Biochemist: This site sets greasy side chains, aromatic and aliphatic, beside a run of acidic loop residues, with strand backbone exposed nearby. How does one antibody satisfy all three? The target is a bacterial GyrI-like small molecule binding domain-containing protein.
Target sequence: MGCDVWSVLTSVKEALYEPIGMWMPKKLMPENTSLYVQGVELPMDYDKEIPEGYEIITLEPCTMMIFQGEPYDDDNFMSEISEIFNHIEQFNPEIYGYQWAPEVAPRFQLAPMGYRGYIEARPVTKC
Starting design, heavy and light variable domains: VH: EVQLVESGGGLVQPGGSLRLSCAASGFTVKDSLNHWVRQAPGKGLEWVASIWKLIQFYSYADSVKGRFTISADTSKNTAYLQMNSLRAEDTAVYYCARETKDDKGTLRIYWGQGTLVTVSS VL: DIQMTQSPSSLSASVGDRVTITCRASQSISKRFAWYQQKPGKAPKLLIYSSKKLQSGVPSRFSGSRSGTDFTLTISSLQPEDFATYYCQQVNFYPGIWLTFGQGTKVEIK

Here is the predicted structure of the unmutated complex.
Amino acid sequence: MGCDVWSVLTSVKEALYEPIGMWMPKKLMPENTSLYVQGVELPMDYDKEIPEGYEIITLEPCTMMIFQGEPYDDDNFMSEISEIFNHIEQFNPEIYGYQWAPEVAPRFQLAPMGYRGYIEARPVTKC
Amino acid sequence: EVQLVESGGGLVQPGGSLRLSCAASGFTVKDSLNHWVRQAPGKGLEWVASIWKLIQFYSYADSVKGRFTISADTSKNTAYLQMNSLRAEDTAVYYCARETKDDKGTLRIYWGQGTLVTVSS
Amino acid sequence: DIQMTQSPSSLSASVGDRVTITCRASQSISKRFAWYQQKPGKAPKLLIYSSKKLQSGVPSRFSGSRSGTDFTLTISSLQPEDFATYYCQQVNFYPGIWLTFGQGTKVEIK
Repeated sequence: MGCDVWSVLTSVKEALYEPIGMWMPKKLMPENTSLYVQGVELPMDYDKEIPEGYEIITLEPCTMMIFQGEPYDDDNFMSEISEIFNHIEQFNPEIYGYQWAPEVAPRFQLAPMGYRGYIEARPVTKC
Repeated sequence: EVQLVESGGGLVQPGGSLRLSCAASGFTVKDSLNHWVRQAPGKGLEWVASIWKLIQFYSYADSVKGRFTISADTSKNTAYLQMNSLRAEDTAVYYCARETKDDKGTLRIYWGQGTLVTVSS
Repeated sequence: DIQMTQSPSSLSASVGDRVTITCRASQSISKRFAWYQQKPGKAPKLLIYSSKKLQSGVPSRFSGSRSGTDFTLTISSLQPEDFATYYCQQVNFYPGIWLTFGQGTKVEIK
């Protein structure tokens, strides 16, 4: 048990994107467990062995609404992330013909790096 | 005056459970990033877990993942650490720390006094 | 695997000496760095945040600097109350938010 999660996730050559944080719908998680997980997106035909302590979850196709804040100095990460998060919480997707669909797919967070801004995605469906 | 007070430490058998509390007082802001940091006797500081309730963020050290659960109750201004399946190597003083903005919008970090957890037969 | 390697692990100095403690991060990914002071039986006390910014109430004899992945805490003129253990600490933003501490440097009076 010597490897940390970050080392394992960044070593996956087949990953489609960087490691991400996810808040899973309750129906996809065992009872009495945290809904927050970290992982990488894999090709649908991935067939390599899975390290102990990790699982593959297949998600149905889903439309995601993506939010990105302005770039910020990492020294100010709490203030900057709080501001964009509050803006996302107040956002009404019905303006664009969508509605929030939190039971359909995870809420996604990319690493909160200041140079690119805070990036989060939330599932939606068409009204 | 701002203050963090840990409680819930004590002596417990291996495999047992404890719940630590970190009660905050004197803080006027709702948004905070709360940490648990432990220090084994004669050893350095080791980060354990963090919670940022506002954005529903949770993070754990690999050594405690799956055994410990961090939580917070903003109405009571209190953070918690539920420790299950305790092991001898979990023996430490557990500090809570809170990052938050002060009245001027400046980030501050505050520390509690620590609470001792001893895991021994 | 991100590690903070702190040196020296201990040092002896006299009141009035200039003291330098170094911390090296195994990877440079533009993270916040902090320095803490801890006295026996007490909680850590923040001295420096964001690599070089002095926390309110901390004497100006403390300063921090950065060169690449090397971070330095300097005490320009050591005082009797500065005998303590010092820790560097990094806030990591990849893949999420998590913390690492250096192993500590004990500063003793000689």

Structural biologist: We learn by changing it. Every structure and every binding effect discussed here is computed, not measured. Numbering runs sequentially along each chain. Binder residues carry "heavy" or "light"; all others are the target's.

Biochemist: Take heavy L33W + heavy L54H + light S50D. Heavy L33 lies on F77 and M78, heavy L54 covers S82 and F85, and light S50 hydrogen-bonds to D75. What happens?

Structural biologist: The design ranks far worse, and the start remains the running best. The model can't place the new side chains reliably, so there are no contacts to read. One likely problem is light D50, which brings a negative charge towards D75, but the three mutations aren't separated.

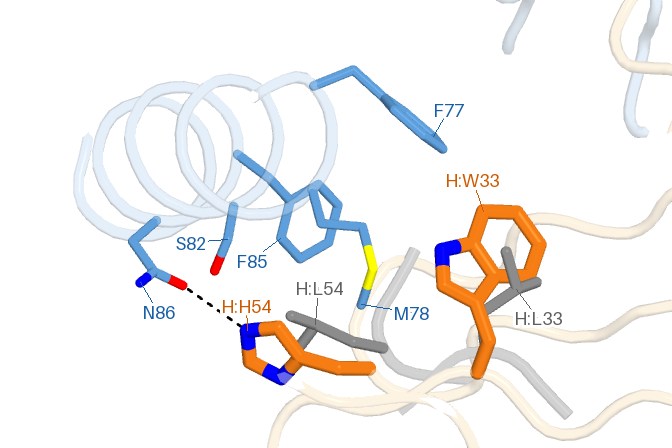
Heavy L33W and heavy L54H near target F77, M78, S82 and F85, with old side chains in gray, new ones in orange and target residues in blue. The close-ups each come from a single predicted structure, whose polar contacts are dashed; some don't hold up in repeat predictions, and the text doesn't count them.

Biochemist: Next, heavy Q56D + light F93Y + light P95L. Heavy Q56 contacts W23 and R107, light F93 packs against D74, F77 and P112, and light P95 touches W6.

Structural biologist: Predicted binding is improved, and this design becomes the running best with all three mutations. Light Y93 hydrogen-bonds to D74 and to the backbone of P112 while still covering F77. Light L95 reaches W6, P19, I20, Q109 and A111, and its backbone bonds to Y36 and Q38. Heavy D56 keeps only its backbone bond to W23. Tyrosine probably suits a spot that is both greasy and acidic, though the credit is shared.

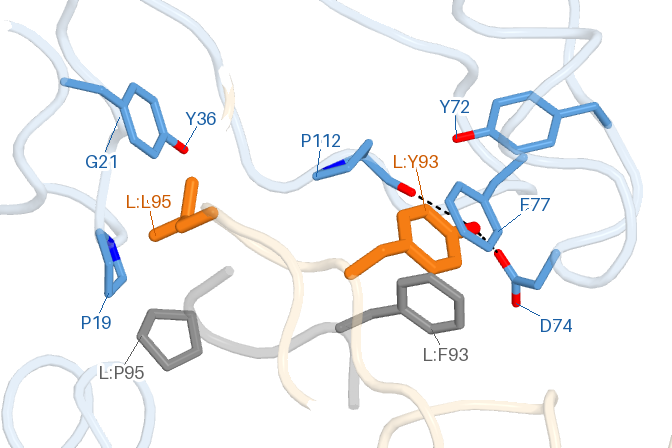
Light F93Y and light P95L near target P19, Y36, D74, F77 and P112, with the old binder laid onto the new pose.

Biochemist: Now heavy I55N + light K31N + light S50N. Heavy I55 packs against F85 and its backbone bonds to W23 and R107. Light K31 lies along D74, and light S50 still bonds to D75.

Structural biologist: Affinity is expected to fall sharply, so the running best stands. Heavy N55 still touches F85 but loses both backbone bonds. Light N31 finds no steady partner, while light N50 keeps its bond to D75. A polar amide is probably a poor match for F85, though the trio can't be untangled.

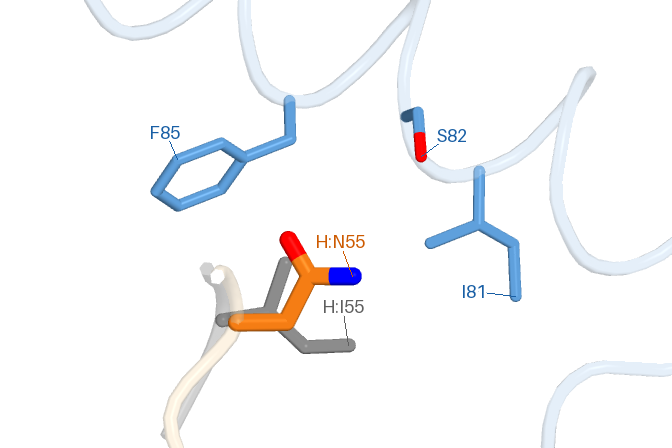
Heavy I55N near target I81, S82 and F85.

Biochemist: What about heavy L33I + light L95G? Heavy L33 now packs on M78 alone, and light L95 has the broad contacts you just described.

Structural biologist: It ranks worse and isn't adopted. Heavy I33 covers both F77 and M78, but light G95 keeps only the backbone bond to Q38. Glycine has no side chain to cover the greasy surface, which makes it the likelier culprit.

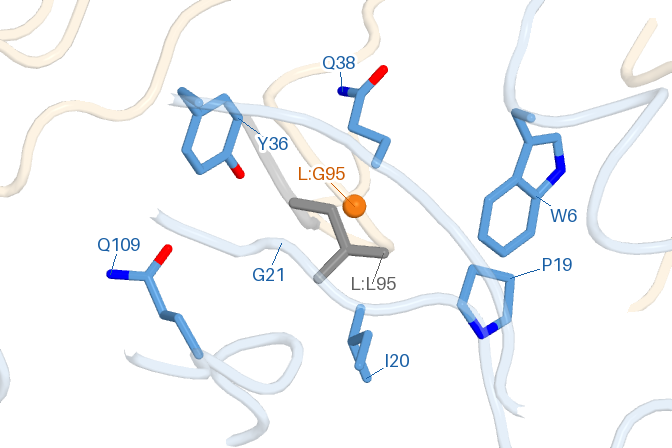
Light L95G near target W6, P19, I20, Y36, Q38 and Q109.

Biochemist: Then heavy D31Y + heavy Y58K + light S50L. Heavy D31 only grazes M78 and S82, heavy Y58 packs on S34, and light S50 bonds to D75.

Structural biologist: Predicted binding is strongly reduced, and the running best is kept. Again the model gives no trustworthy placement. Light L50 can't offer D75 a side-chain hydrogen bond, which may contribute, but nothing here isolates it.

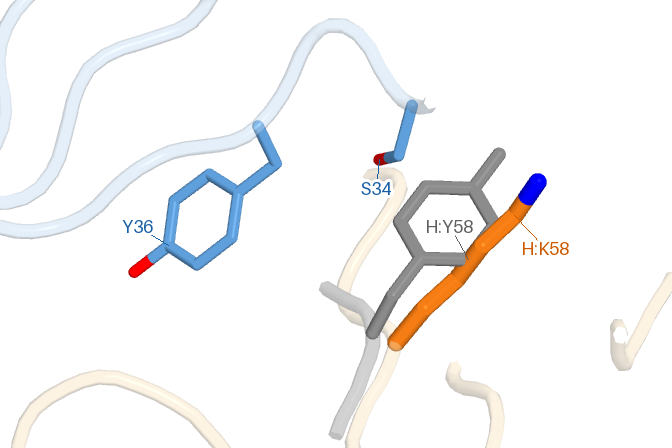
Heavy Y58K near target S34 and Y36.

Biochemist: Consider heavy D56E + heavy E99L + heavy T100D. Heavy D56 bonds to W23 through its backbone; the other two just brush M78.

Structural biologist: Predicted binding is essentially unchanged, so these mutations aren't carried forward. Heavy E56 keeps the backbone bond and also packs on W23, and heavy L99 settles on M78. Heavy D100 has no steady contact, and light K31 leaves D74. The small gains and losses may simply offset each other.

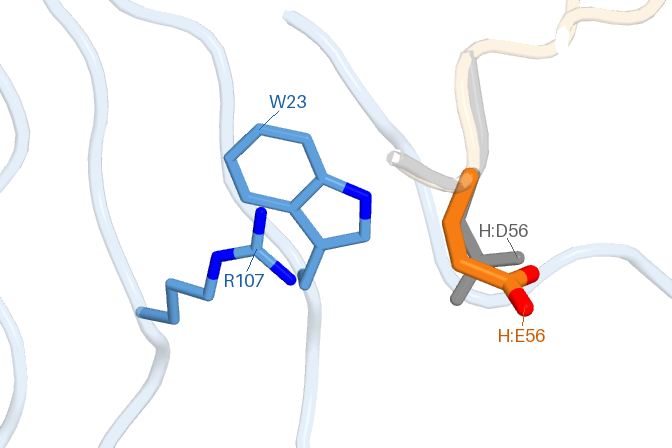
Heavy D56E near target W23 and R107.

Biochemist: And light R32M + light Y93H? Light R32 scarcely meets D75, while light Y93 bonds to D74 and the P112 backbone and packs on F77, I81 and P112.

Structural biologist: This one ranks level with the running best, which stays in place. Light H93 keeps the bond to the P112 backbone but loses those to D74 and its contact with I81. Light M32 gains F77, a greasy pairing that may make up for the loss.

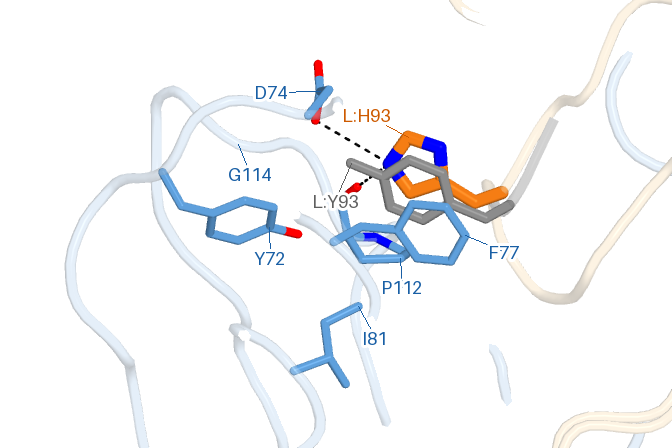
Light Y93H near target Y72, D74, F77, I81 and P112.

Biochemist: Try heavy L54A + heavy D56T + heavy Y58N. Heavy L54 covers S82 and F85, heavy D56 has its backbone bond to W23, and heavy Y58 sits on S34.

Structural biologist: The design ranks worse and is dropped. Heavy T56 adds a hydrogen bond to W23, and heavy N58 gains one to S34. Heavy A54, however, hardly reaches F85. Alanine is probably too small to cover that ring, and the new polar contacts don't compensate.

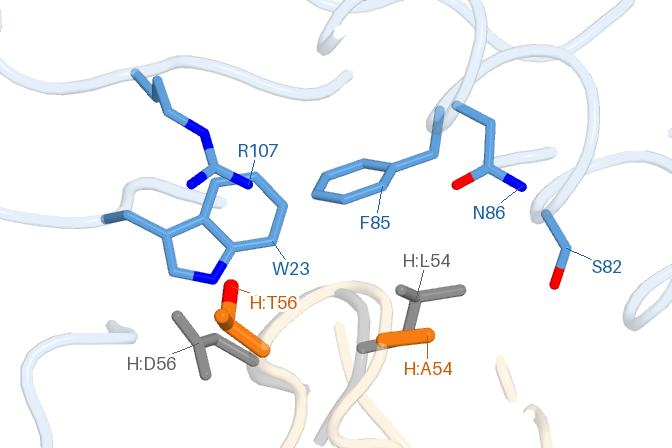
Heavy L54A and heavy D56T near target W23, S82, F85 and R107.

Biochemist: Heavy L54 comes up again in heavy S32N + heavy L54P + light R32G. Heavy S32 and light R32 make only marginal contact, with M78 and D75.

Structural biologist: This design is expected to reduce affinity, and the running best doesn't change. Heavy P54 only skims S82 and F85, while heavy N32 and light G32 touch nothing steadily. Proline, smaller than leucine, likely covers F85 less well, though the other mutations could contribute.

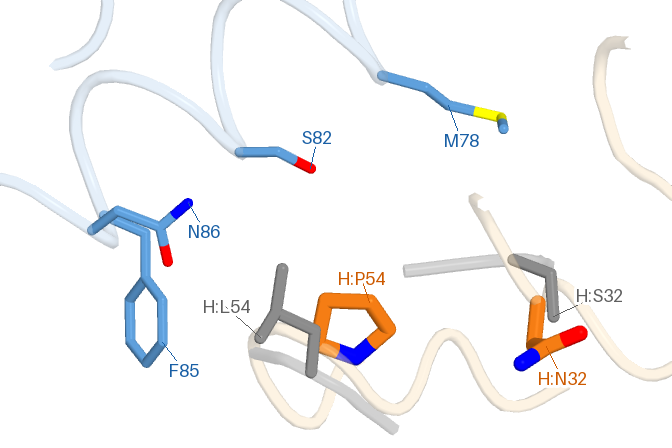
Heavy S32N and heavy L54P near target M78, S82 and F85.

Biochemist: Light Y93H + light L95K puts histidine at light 93 again, now with lysine replacing the leucine that spans W6, P19, I20, Q109 and A111.

Structural biologist: It ranks far worse and is rejected. The whole binder shifts. Light K95 retains only W6, and light H93 keeps D74 and F77 but no hydrogen bonds. A charged lysine is a poor fit for a largely greasy surface. Light Y93H was tolerated beside light R32M, so suspicion falls on light L95K, without proof.

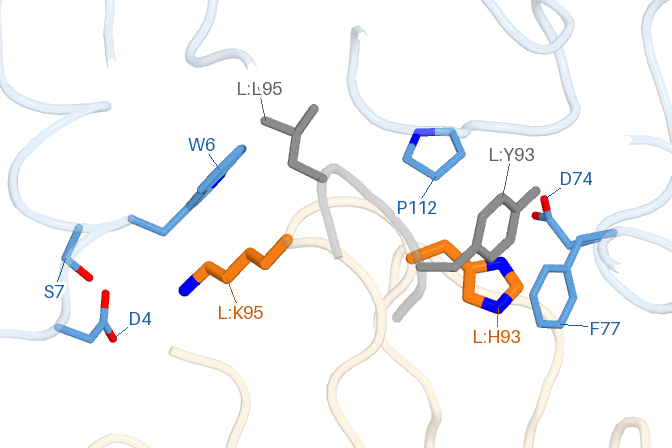
Light Y93H and light L95K near target W6, D74, F77 and P112, with the old binder laid onto the new pose.

Biochemist: Heavy K101Q + light R32L next. Heavy K101 hydrogen-bonds to N76; light R32 still barely meets D75.

Structural biologist: Predicted binding is improved, and both mutations enter the running best. The heavy Q101 side chain bonds to the backbones of D75, M78 and S79, and light L32 packs on D75 and F77. A neutral amide can pair well with backbone groups, and leucine suits F77; the two effects aren't separated.

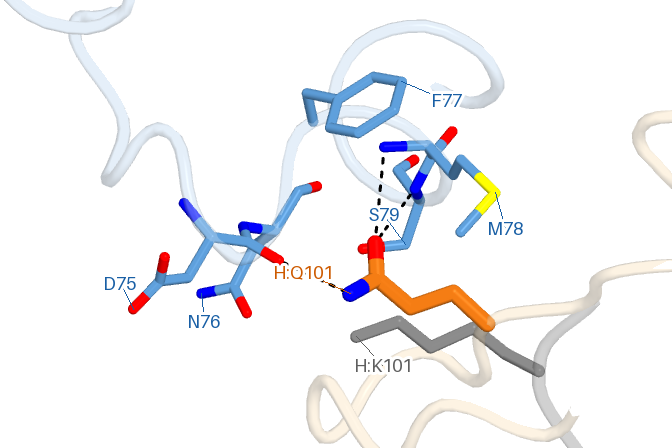
Heavy K101Q near target D75, N76, M78 and S79.

Biochemist: Suppose we make heavy D56A + light L95S. Heavy D56 bonds through its backbone to W23 and packs on it; light L95 covers W6, P19, I20 and A111.

Structural biologist: The design is predicted to bind far less well, so neither mutation is kept. The model loses confidence in the placement, leaving no contacts to compare. Serine is small and polar, probably a weak substitute for leucine here, but heavy D56A may matter too.

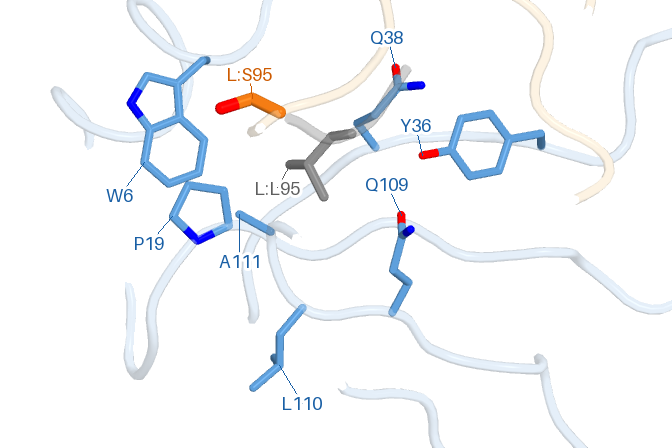
Light L95S near target W6, P19, Y36, Q38, Q109 and A111, with the variant laid onto the earlier design's pose.

Biochemist: What of heavy F57L + light N92Y + light W98Y? Heavy F57 packs on W23, Y36 and Q109, light N92 only brushes D4 and W6, and light W98 lies on V5.

Structural biologist: It ranks better and becomes the running best, all three mutations included. Heavy L57 keeps only Y36. Light Y92 now packs on C3 and W6, and light Y98 packs on G2 and hydrogen-bonds to Q38. Aromatic light Y92 against W6 is a plausible gain, but the trio shares the credit.

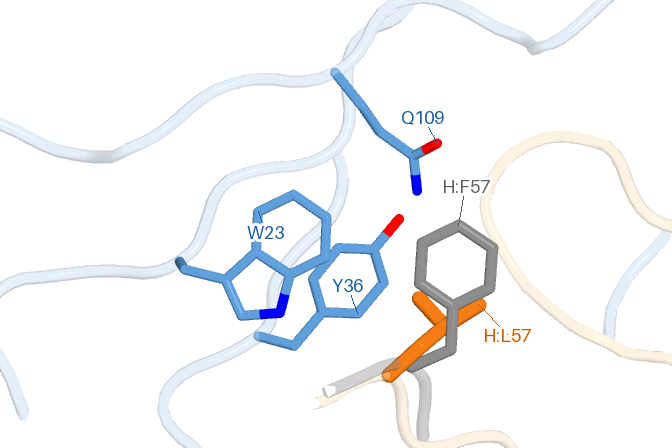
Heavy F57L near target W23, Y36 and Q109.

Biochemist: Now heavy T100V + light Y94F. Heavy T100 skims M78, and light Y94 packs on W6, A111 and M113.

Structural biologist: No real change is predicted, and the running best stays put. Heavy V100 touches M78 as lightly as before. Light F94 keeps its neighbors and adds P112, while light L95 loses its backbone bond to Y36. The hydroxyl of light Y94 had no hydrogen bond to the target, so removing it probably costs little.

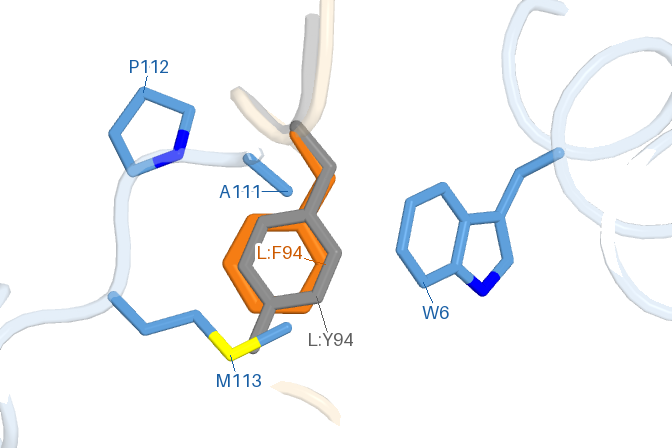
Light Y94F near target W6, A111, P112 and M113.

Biochemist: And heavy T100F + heavy G105L + light K31H? These residues only graze M78, N76 and D75, respectively.

Structural biologist: This ranks about the same, so nothing is adopted. Heavy F100 still just grazes M78, heavy L105 packs on N76, and light H31 has no lasting contact. Heavy L107 also comes away from M78. Leucine against polar N76 probably offers little.

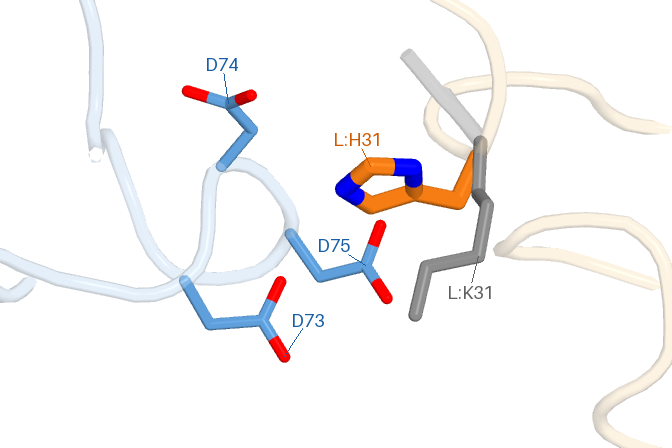
Light K31H near target D73, D74 and D75.

Biochemist: So which design stands at the end?

Structural biologist: The one carrying heavy Q56D + F57L + K101Q and light R32L + N92Y + F93Y + P95L + W98Y. It is predicted to rank far better than the start.
Best design, heavy and light: VH: EVQLVESGGGLVQPGGSLRLSCAASGFTVKDSLNHWVRQAPGKGLEWVASIWKLIDLYSYADSVKGRFTISADTSKNTAYLQMNSLRAEDTAVYYCARETQDDKGTLRIYWGQGTLVTVSS VL: DIQMTQSPSSLSASVGDRVTITCRASQSISKLFAWYQQKPGKAPKLLIYSSKKLQSGVPSRFSGSRSGTDFTLTISSLQPEDFATYYCQQVYYYLGIYLTFGQGTKVEIK

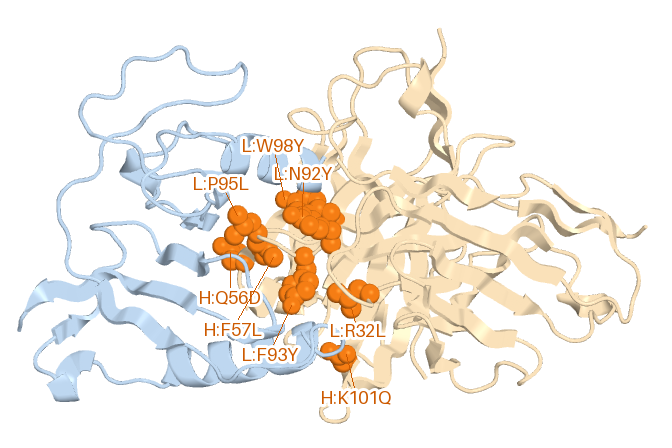
The whole final complex, with the target in pale blue, the binder in pale orange and the side chains that differ from the start as orange spheres.

Biochemist: What does this target want from a binder?

Structural biologist: The predictions favor a greasy core with a few well-placed polar groups. At light 95, keep leucine over W6, P19, I20 and A111: glycine, serine and lysine all appear in designs that rank worse. Heavy 54 also favors leucine, against F85, since histidine, alanine and proline all appear in losing sets. Keep heavy I55 too, though its one replacement, asparagine, came with other changes.

At light 93, tyrosine serves both D74 and F77; histidine held level once, beside light R32M. Light 32 favors a greasy side chain near F77, and light 92 and 94 suit aromatics near W6. For polar contacts, heavy Q101 meets exposed backbone, and light S50 suits D75 better than aspartate, asparagine or leucine appear to, although each arrived in a mixed set. Heavy 56 works largely through its backbone, so aspartate and glutamate rank alike.

Avoid shrinking the leucines at heavy 54 and light 95, or making them polar or charged. Expect little from heavy 100, where every replacement tried came in a design that ranked level. Most mutations were tested together, so these are leanings, not proofs.